# Side-chain choices in a minibinder against SorB

The target is SorB, the cytochrome subunit of sulfite dehydrogenase from Pseudomonadota: MIHSLSRLGAFTAVTFALAAPAAFAQSNDEMLELGREVFLERAEPACGLCHTLADAETDGGIGPILDELQPSTDQVRLAVTLGVGPMQPYTDLSEEEIEALAFYVATVTGGTVSEEEEDAEAAE

The starting binder has 89 residues: SAPRARKTKEIVAFYNKNLDHRLGFRKFNIDQAKNKALSKAERTAPFYRYFAERKGQFDEHLAFHNEMMRLARAHGDPKLAFTVFLLII

Co-folded model of the target and the binder:
Amino acid sequence: MIHSLSRLGAFTAVTFALAAPAAFAQSNDEMLELGREVFLERAEPACGLCHTLADAETDGGIGPILDELQPSTDQVRLAVTLGVGPMQPYTDLSEEEIEALAFYVATVTGGTVSEEEEDAEAAE
Amino acid sequence: SAPRARKTKEIVAFYNKNLDHRLGFRKFNIDQAKNKALSKAERTAPFYRYFAERKGQFDEHLAFHNEMMRLARAHGDPKLAFTVFLLII
């Protein structure tokens, strides 16, 4: 990281064979952006038609307020994959889109984010 | 356990009573998404009339969901709360 190097000096000789933390941080931002796009645009019907979510600036009143529900990534993934009550399954979303949506909703509401999504790059 | 079995029975009874509403709304959502000759705004517009015509049923479902989630969270089991809504599916 450029600003970290300026604070630590250029020749801390040990060390940083790996750029994985920086790559992980970019992947998270990209997942948040994709998840928000799925929530607002790609899902049909759009999730905001029925749900309030403050980060997406939606005010749908048919379904639960997501900021109050604070669903986990697992809860979002299962709800959109299987459906819940009158909410239909979203069978046209790709696996990547479902994971990004789940990550986005859980993250912006303060729900539990699964360890697999936090560590997807780090361990194989 | 007996408390979990009673919650499951209540959920099943609610969704059986309201089956036509749940299936009707799911089908409506799918059918609106299929008409790709319309813009997204045009495919979305019929939802507002659909919601207004069925407001009581939507309000009943949301109230039931919120009460079940409240009870599950008070019990301290978020997985139970989510499982409660998926058992009907």

The site centers on three target loops: Ala43 to Pro45, with acidic Glu44; Gly61 to Pro64, with nonpolar Ile62; and Gly83 to Pro89. Target helices add Leu49, Leu69, Gln75 and Leu78. Three binder helices face this surface, and residues below belong to the binder unless assigned to the target. All structures and outcomes are computed, with no experiment behind them.

## Trial 1

Problem: What happens when F51V/F82W shrinks one phenylalanine in helix 2 and enlarges another in helix 3?

Solution: The pair comes out far ahead in the prediction and becomes the current lead. Val51 keeps the contact with target Ile62, and Trp82 those with target Gln75 and Leu78. Elsewhere, Phe25 reaches target Ile62 and Arg73 settles against target Leu69, while Arg26 loses a hydrogen bond to the backbone of target Met87. The binder may sit more snugly, but neither substitution can be credited alone.

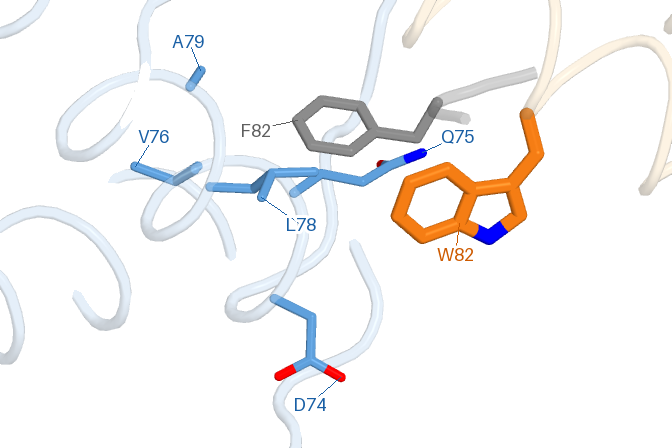
F82W beside target Gln75 and Leu78, with the old side chain gray, the new one orange and target residues blue. The close-ups each come from a single predicted structure, whose polar contacts are dashed; the text counts only contacts that most of the models share.

## Trial 2

Problem: How does F25L, exchanging a ring for a branched chain in helix 1, fare?

Solution: It is predicted to diminish binding sharply. Phe25 lies against target Ile62 and Pro86, whereas the leucine variant cannot be placed reliably. Spanning two target loops probably takes the ring's breadth as well as its nonpolar character.

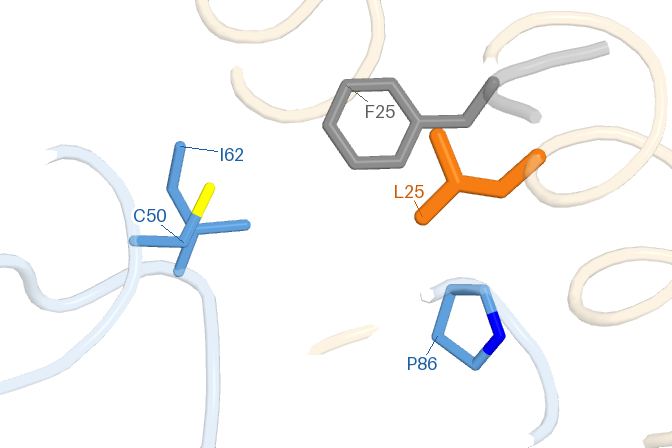
F25L with target Cys50, Ile62 and Pro86.

## Trial 3

Problem: What does a positive charge do in helix 2, as L62K?

Solution: The variant is inferior by the score. Leu62 covers target Ile62, Gly63 and Pro64; lysine instead meets target Gly61 and hydrogen-bonds to its backbone. Arg73 also stops resting against target Leu69. The new polar bond apparently does not repay the lost nonpolar contact.

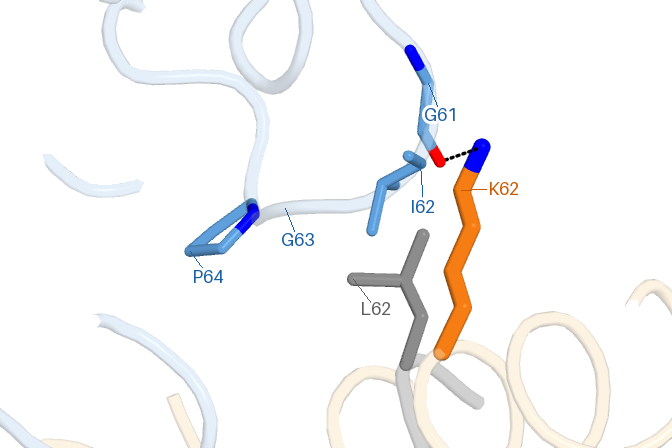
L62K beside the target loop from Gly61 to Pro64.

## Trial 4

Problem: What follows when A33N/F58L/H65M/L86I alters all three helices?

Solution: The set is computed to be strongly unfavorable. In the current lead, Ala33 meets target Glu44, Phe58 target Ile62 and His65 target Pro64, while Leu86 grazes target Leu78. The variant has no dependable bound model, so the cause cannot be traced to one substitution.

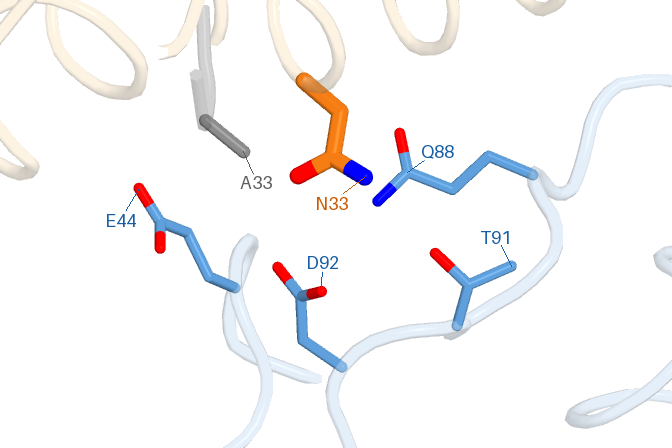
A33N with target Glu44 and Gln88.

## Trial 5

Problem: How does the binder respond to a lysine in helix 1, A33K?

Solution: The substitution is predicted to be harmless, with no real gain, and Ala33 stays. Like alanine, lysine touches target Glu44. Lys36 loses its salt bridge to that glutamate, while Lys40 gains contact with it and a hydrogen bond to the backbone of target Ala43. These shifts may cancel.

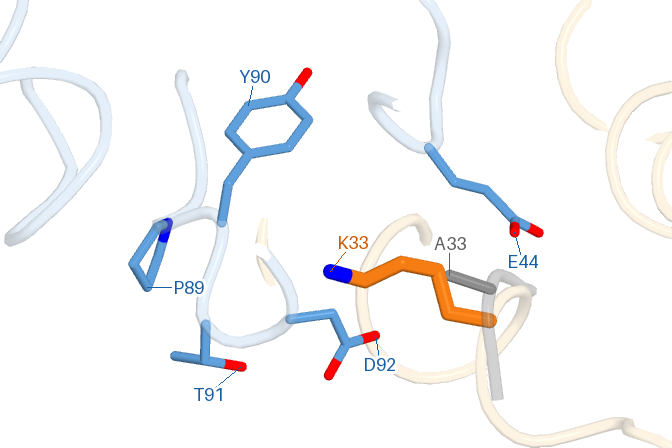
A33K with target Glu44 and Pro89 through Asp92.

## Trial 6

Problem: Where does R22Y/N29R/A33G/L62F, in helices 1 and 2, leave the design?

Solution: It comes out far behind in the prediction, with no trustworthy placement. The replaced residues reach all three loops: Arg22 at target Gly85 and Pro86, Asn29 at target Pro45 and Gln88, Ala33 at target Glu44, and Leu62 at target Ile62 through Pro64. Added bulk or a helix loosened by glycine could be responsible, but the effects are not separable.

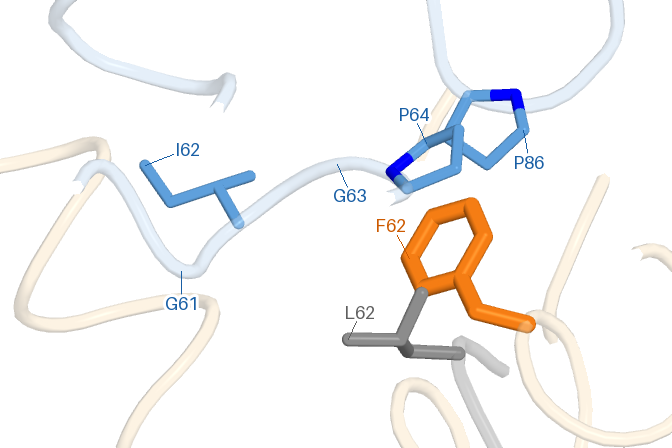
L62F with target Ile62, Gly63, Pro64 and Pro86.

## Trial 7

Problem: What does V51W, putting a large ring in helix 2, bring?

Solution: It is predicted to be very harmful. Val51 touches target Ile62, but with tryptophan no convincing complex emerges. Phe25, Phe58 and Leu62 gather around the same target residue, so there may be room for the original phenylalanine but not for an indole.

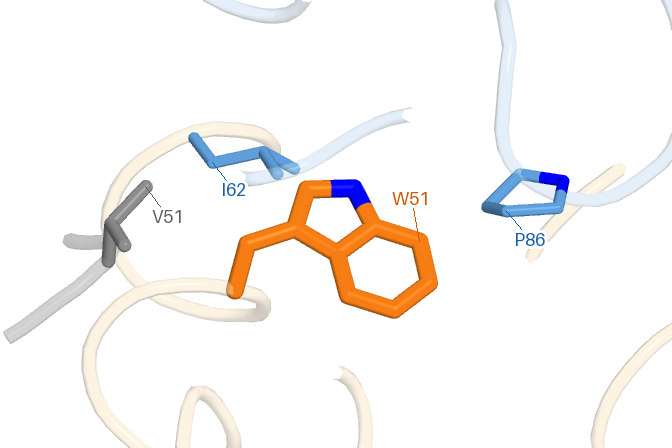
V51W with target Ile62 and Pro86.

## Trial 8

Problem: How do the nonpolar replacements R26W/F58L/H61I/L86V perform across the three helices?

Solution: By the score they are far inferior, and the binder's position becomes uncertain. In the current lead, Arg26 lies along the target's Gly83 to Gln88 stretch, Phe58 meets target Ile62, His61 meets target Pro86, and Leu86 brushes target Leu78. Losing arginine's hydrogen bond to the backbone of target Gly85 is one possible cause among several.

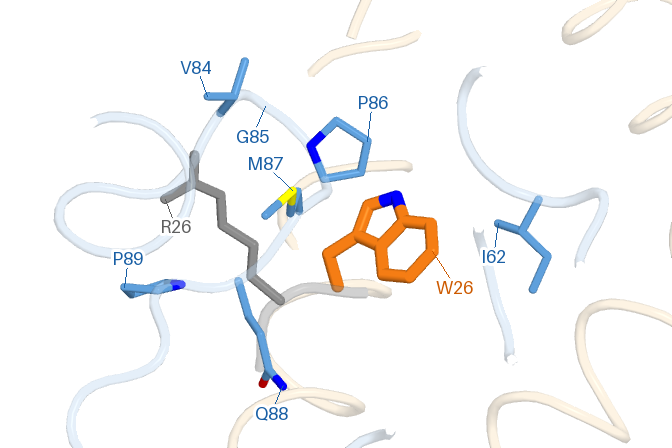
R26W with target Gly85, Pro86, Met87 and Gln88.

## Trial 9

Problem: What if position 26 in helix 1 changes alone and keeps its charge, as R26K?

Solution: Lysine is computed to be highly unfavorable. Arg26 contacts target Gly83, Pro86, Met87 and Gln88 and bonds to the backbone of target Gly85; the variant yields no reliable arrangement. Charge alone seems insufficient, perhaps because arginine's flat guanidinium group offers both a packing surface and well-placed hydrogen-bond donors.

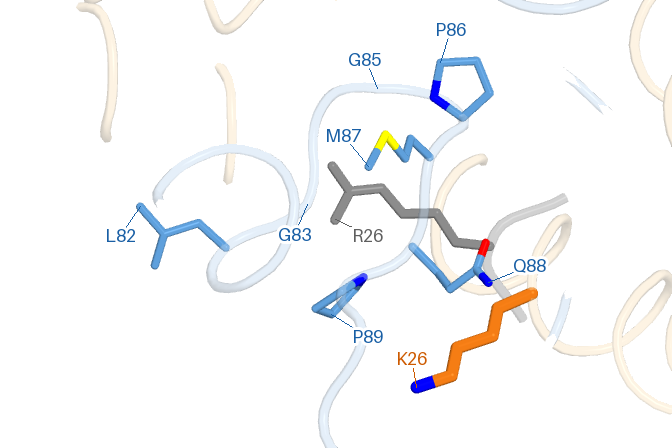
R26K with target Gly83, Gly85, Pro86, Met87 and Gln88.

## Trial 10

Problem: What comes of N29L, trading an amide in helix 1 for a hydrocarbon of similar size?

Solution: Binding is predicted to diminish greatly. Asn29 sits against target Pro45 and Gln88 and hydrogen-bonds to the latter. Leucine's side chain cannot make that bond, a plausible explanation, although the variant's own contacts are too uncertain to read.

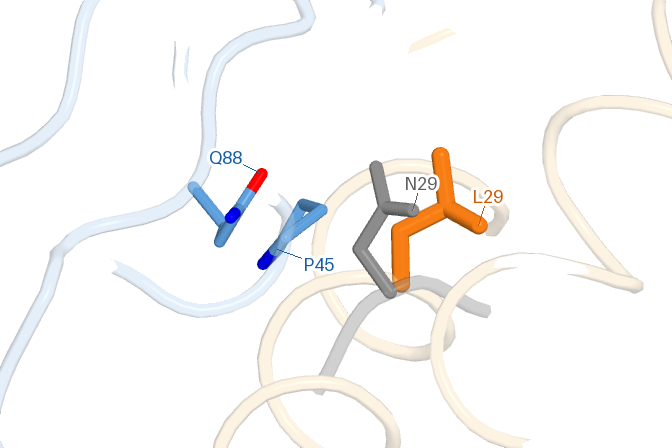
N29L laid onto the earlier design's pose, with target Pro45 and Gln88.

## Trial 11

Problem: How does K36I, in the loop between helices 1 and 2, compare?

Solution: It falls far behind in the prediction. Lys36 forms a salt bridge with target Glu44, which isoleucine cannot, and the variant lacks a credible bound position. Yet trial 5 loses this bridge at no net cost, so the absence of compensating contacts or a change in loop shape may also matter.

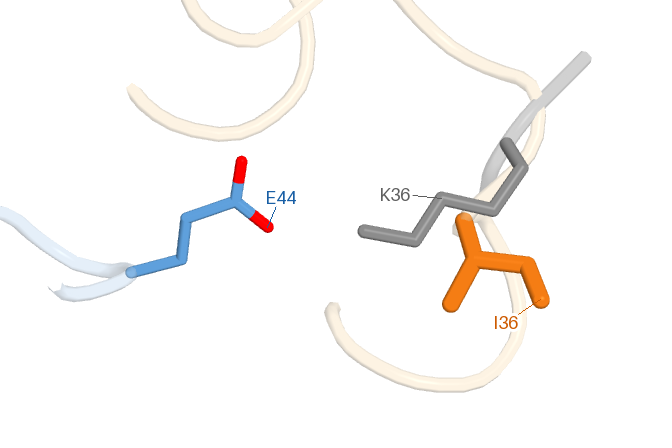
K36I with target Glu44.

## Trial 12

Problem: What is the effect of R22H in helix 1?

Solution: It is predicted to boost binding and joins the current lead. Histidine rests against target Gly85 and Pro86 just as arginine does, so the contacts do not explain the gain. A compact, mostly neutral side chain may better suit this uncharged patch.

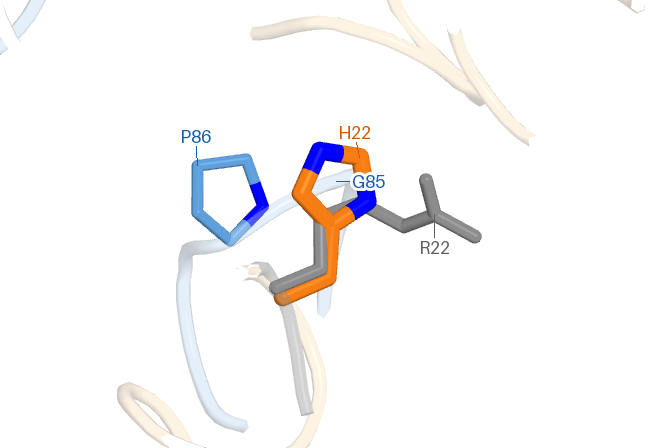
R22H with target Gly85 and Pro86.

## Trial 13

Problem: What happens when W82Q replaces a ring in helix 3 with an amide?

Solution: The two are about level by the score, and Trp82 is retained. Tryptophan leans on target Gln75, while glutamine hydrogen-bonds to it. Either interaction appears to serve this polar neighbor.

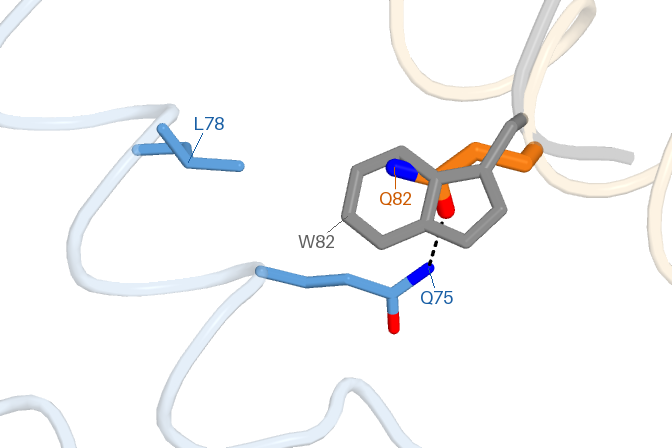
W82Q with target Gln75 and Leu78.

## Trial 14

Problem: How does H22I/P78K/I88L/I89S, spanning helix 1, helix 3 and the chain's end, fare?

Solution: The combination is superior by the score and becomes the current lead. Ile22 keeps histidine's contact with target Pro86 but not target Gly85. Neither Pro78 nor Lys78 steadily touches the target. Leu88 skims target Gly85 as well as the target Pro86 that Ile88 grazes. Where Ile89 presses against target Pro64 and Val84, Ser89 only brushes these and target Gly85 and Pro86.

The contacts offer no clear reason for the gain. Removing proline might steady helix 3, but no substitution is tested alone.

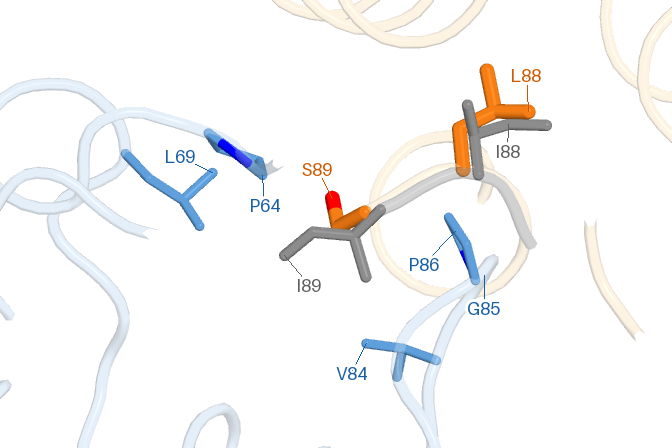
I89S and I88L with target Pro64, Val84, Gly85 and Pro86.

## Trial 15

Problem: What do smaller polar residues in helices 1 and 2, F25N/K40T, do?

Solution: The pair is predicted to be severely harmful, leaving no well-defined complex. Phe25 spans target Ile62 and Pro86, and Lys40 bonds to the backbone of target Glu41. Trial 2 suggests that losing the ring could suffice, though threonine's shorter reach may contribute.

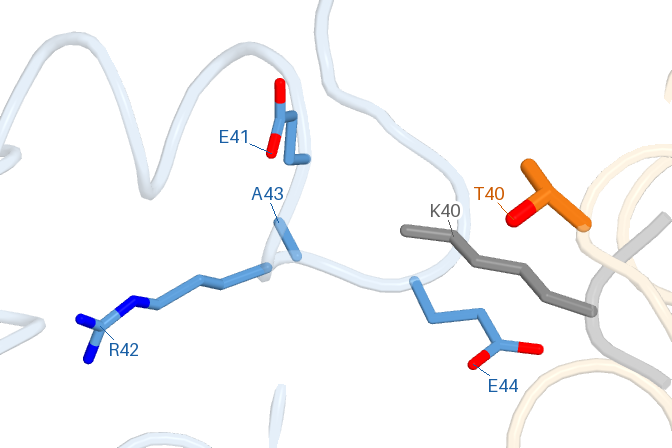
K40T laid onto the earlier design's pose, with target Glu41 through Glu44.

## Trial 16

Problem: How does an aromatic residue at the C-terminus, S89Y, compare?

Solution: Tyrosine is computed to be unfavorable. Serine makes only glancing contacts, whereas Tyr89 lies against target His51, Pro64, Leu66, Leu69, Ala79, Val84 and Met87. More contact need not mean a better fit: accommodating the ring or burying its hydroxyl may cost more than it returns.

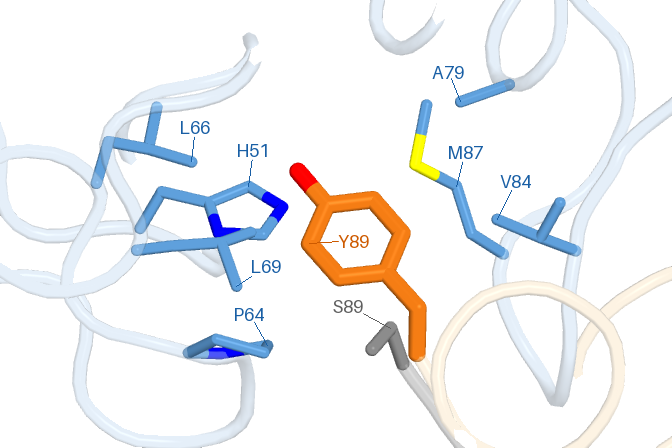
S89Y with target His51, Pro64, Leu69, Val84 and Met87.

## Trial 17

Problem: What does A33H, adding an imidazole to helix 1, change?

Solution: It comes out about even in the prediction and is not carried forward. His33 keeps alanine's contact with target Glu44 and adds target Pro45. Ile22 gains target Gly85, and Arg26 a hydrogen bond to the backbone of target Gly83. As with lysine, the position seems to accept a larger residue without rewarding it.

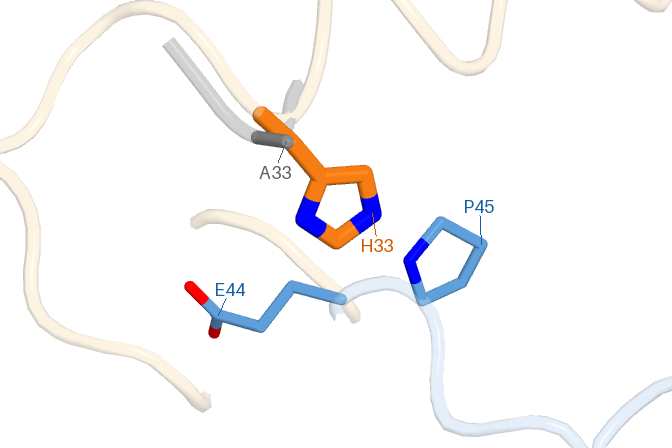
A33H with target Glu44 and Pro45.

## What the target wants

The best design comes from trial 14. It carries R22I/F51V/P78K/F82W/I88L/I89S relative to the start, is far superior by the score, and has a confidently predicted interface.

Its sequence is: SAPRARKTKEIVAFYNKNLDHILGFRKFNIDQAKNKALSKAERTAPFYRYVAERKGQFDEHLAFHNEMMRLARAHGDKKLAWTVFLLLS

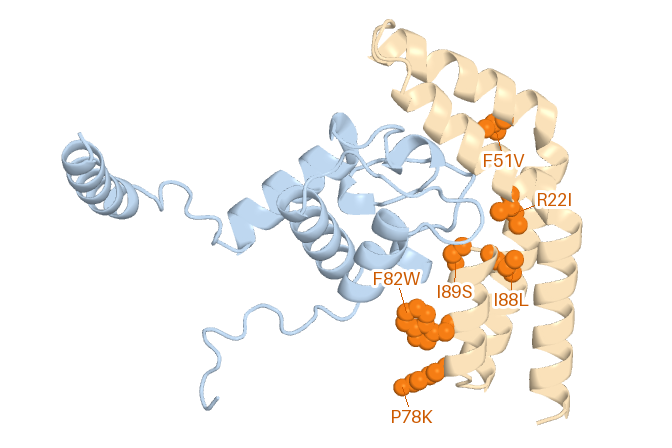
The final complex, with the target pale blue, the binder pale orange and side chains that differ from the start as orange spheres.

The predictions favor an aromatic Phe25 between target Ile62 and Pro86, Arg26 along the target backbone at Gly85, the small amide of Asn29 beside target Gln88, and Lys36 near target Glu44, which Arg43 also pairs with. Around target Ile62 through Pro64 they favor nonpolar side chains of moderate size, Val51 and Leu62. Phe47 and Tyr48 cover target Leu49, though neither is varied.

At position 22, histidine is preferred to arginine, and isoleucine appears in the best combination. Position 33 tolerates alanine, lysine or histidine, and position 82 tryptophan or glutamine. The predictions disfavor large rings such as Trp51 and Tyr89, lysine at 62, nonpolar replacements at 29 and 36, and even the seemingly mild F25L and R26K.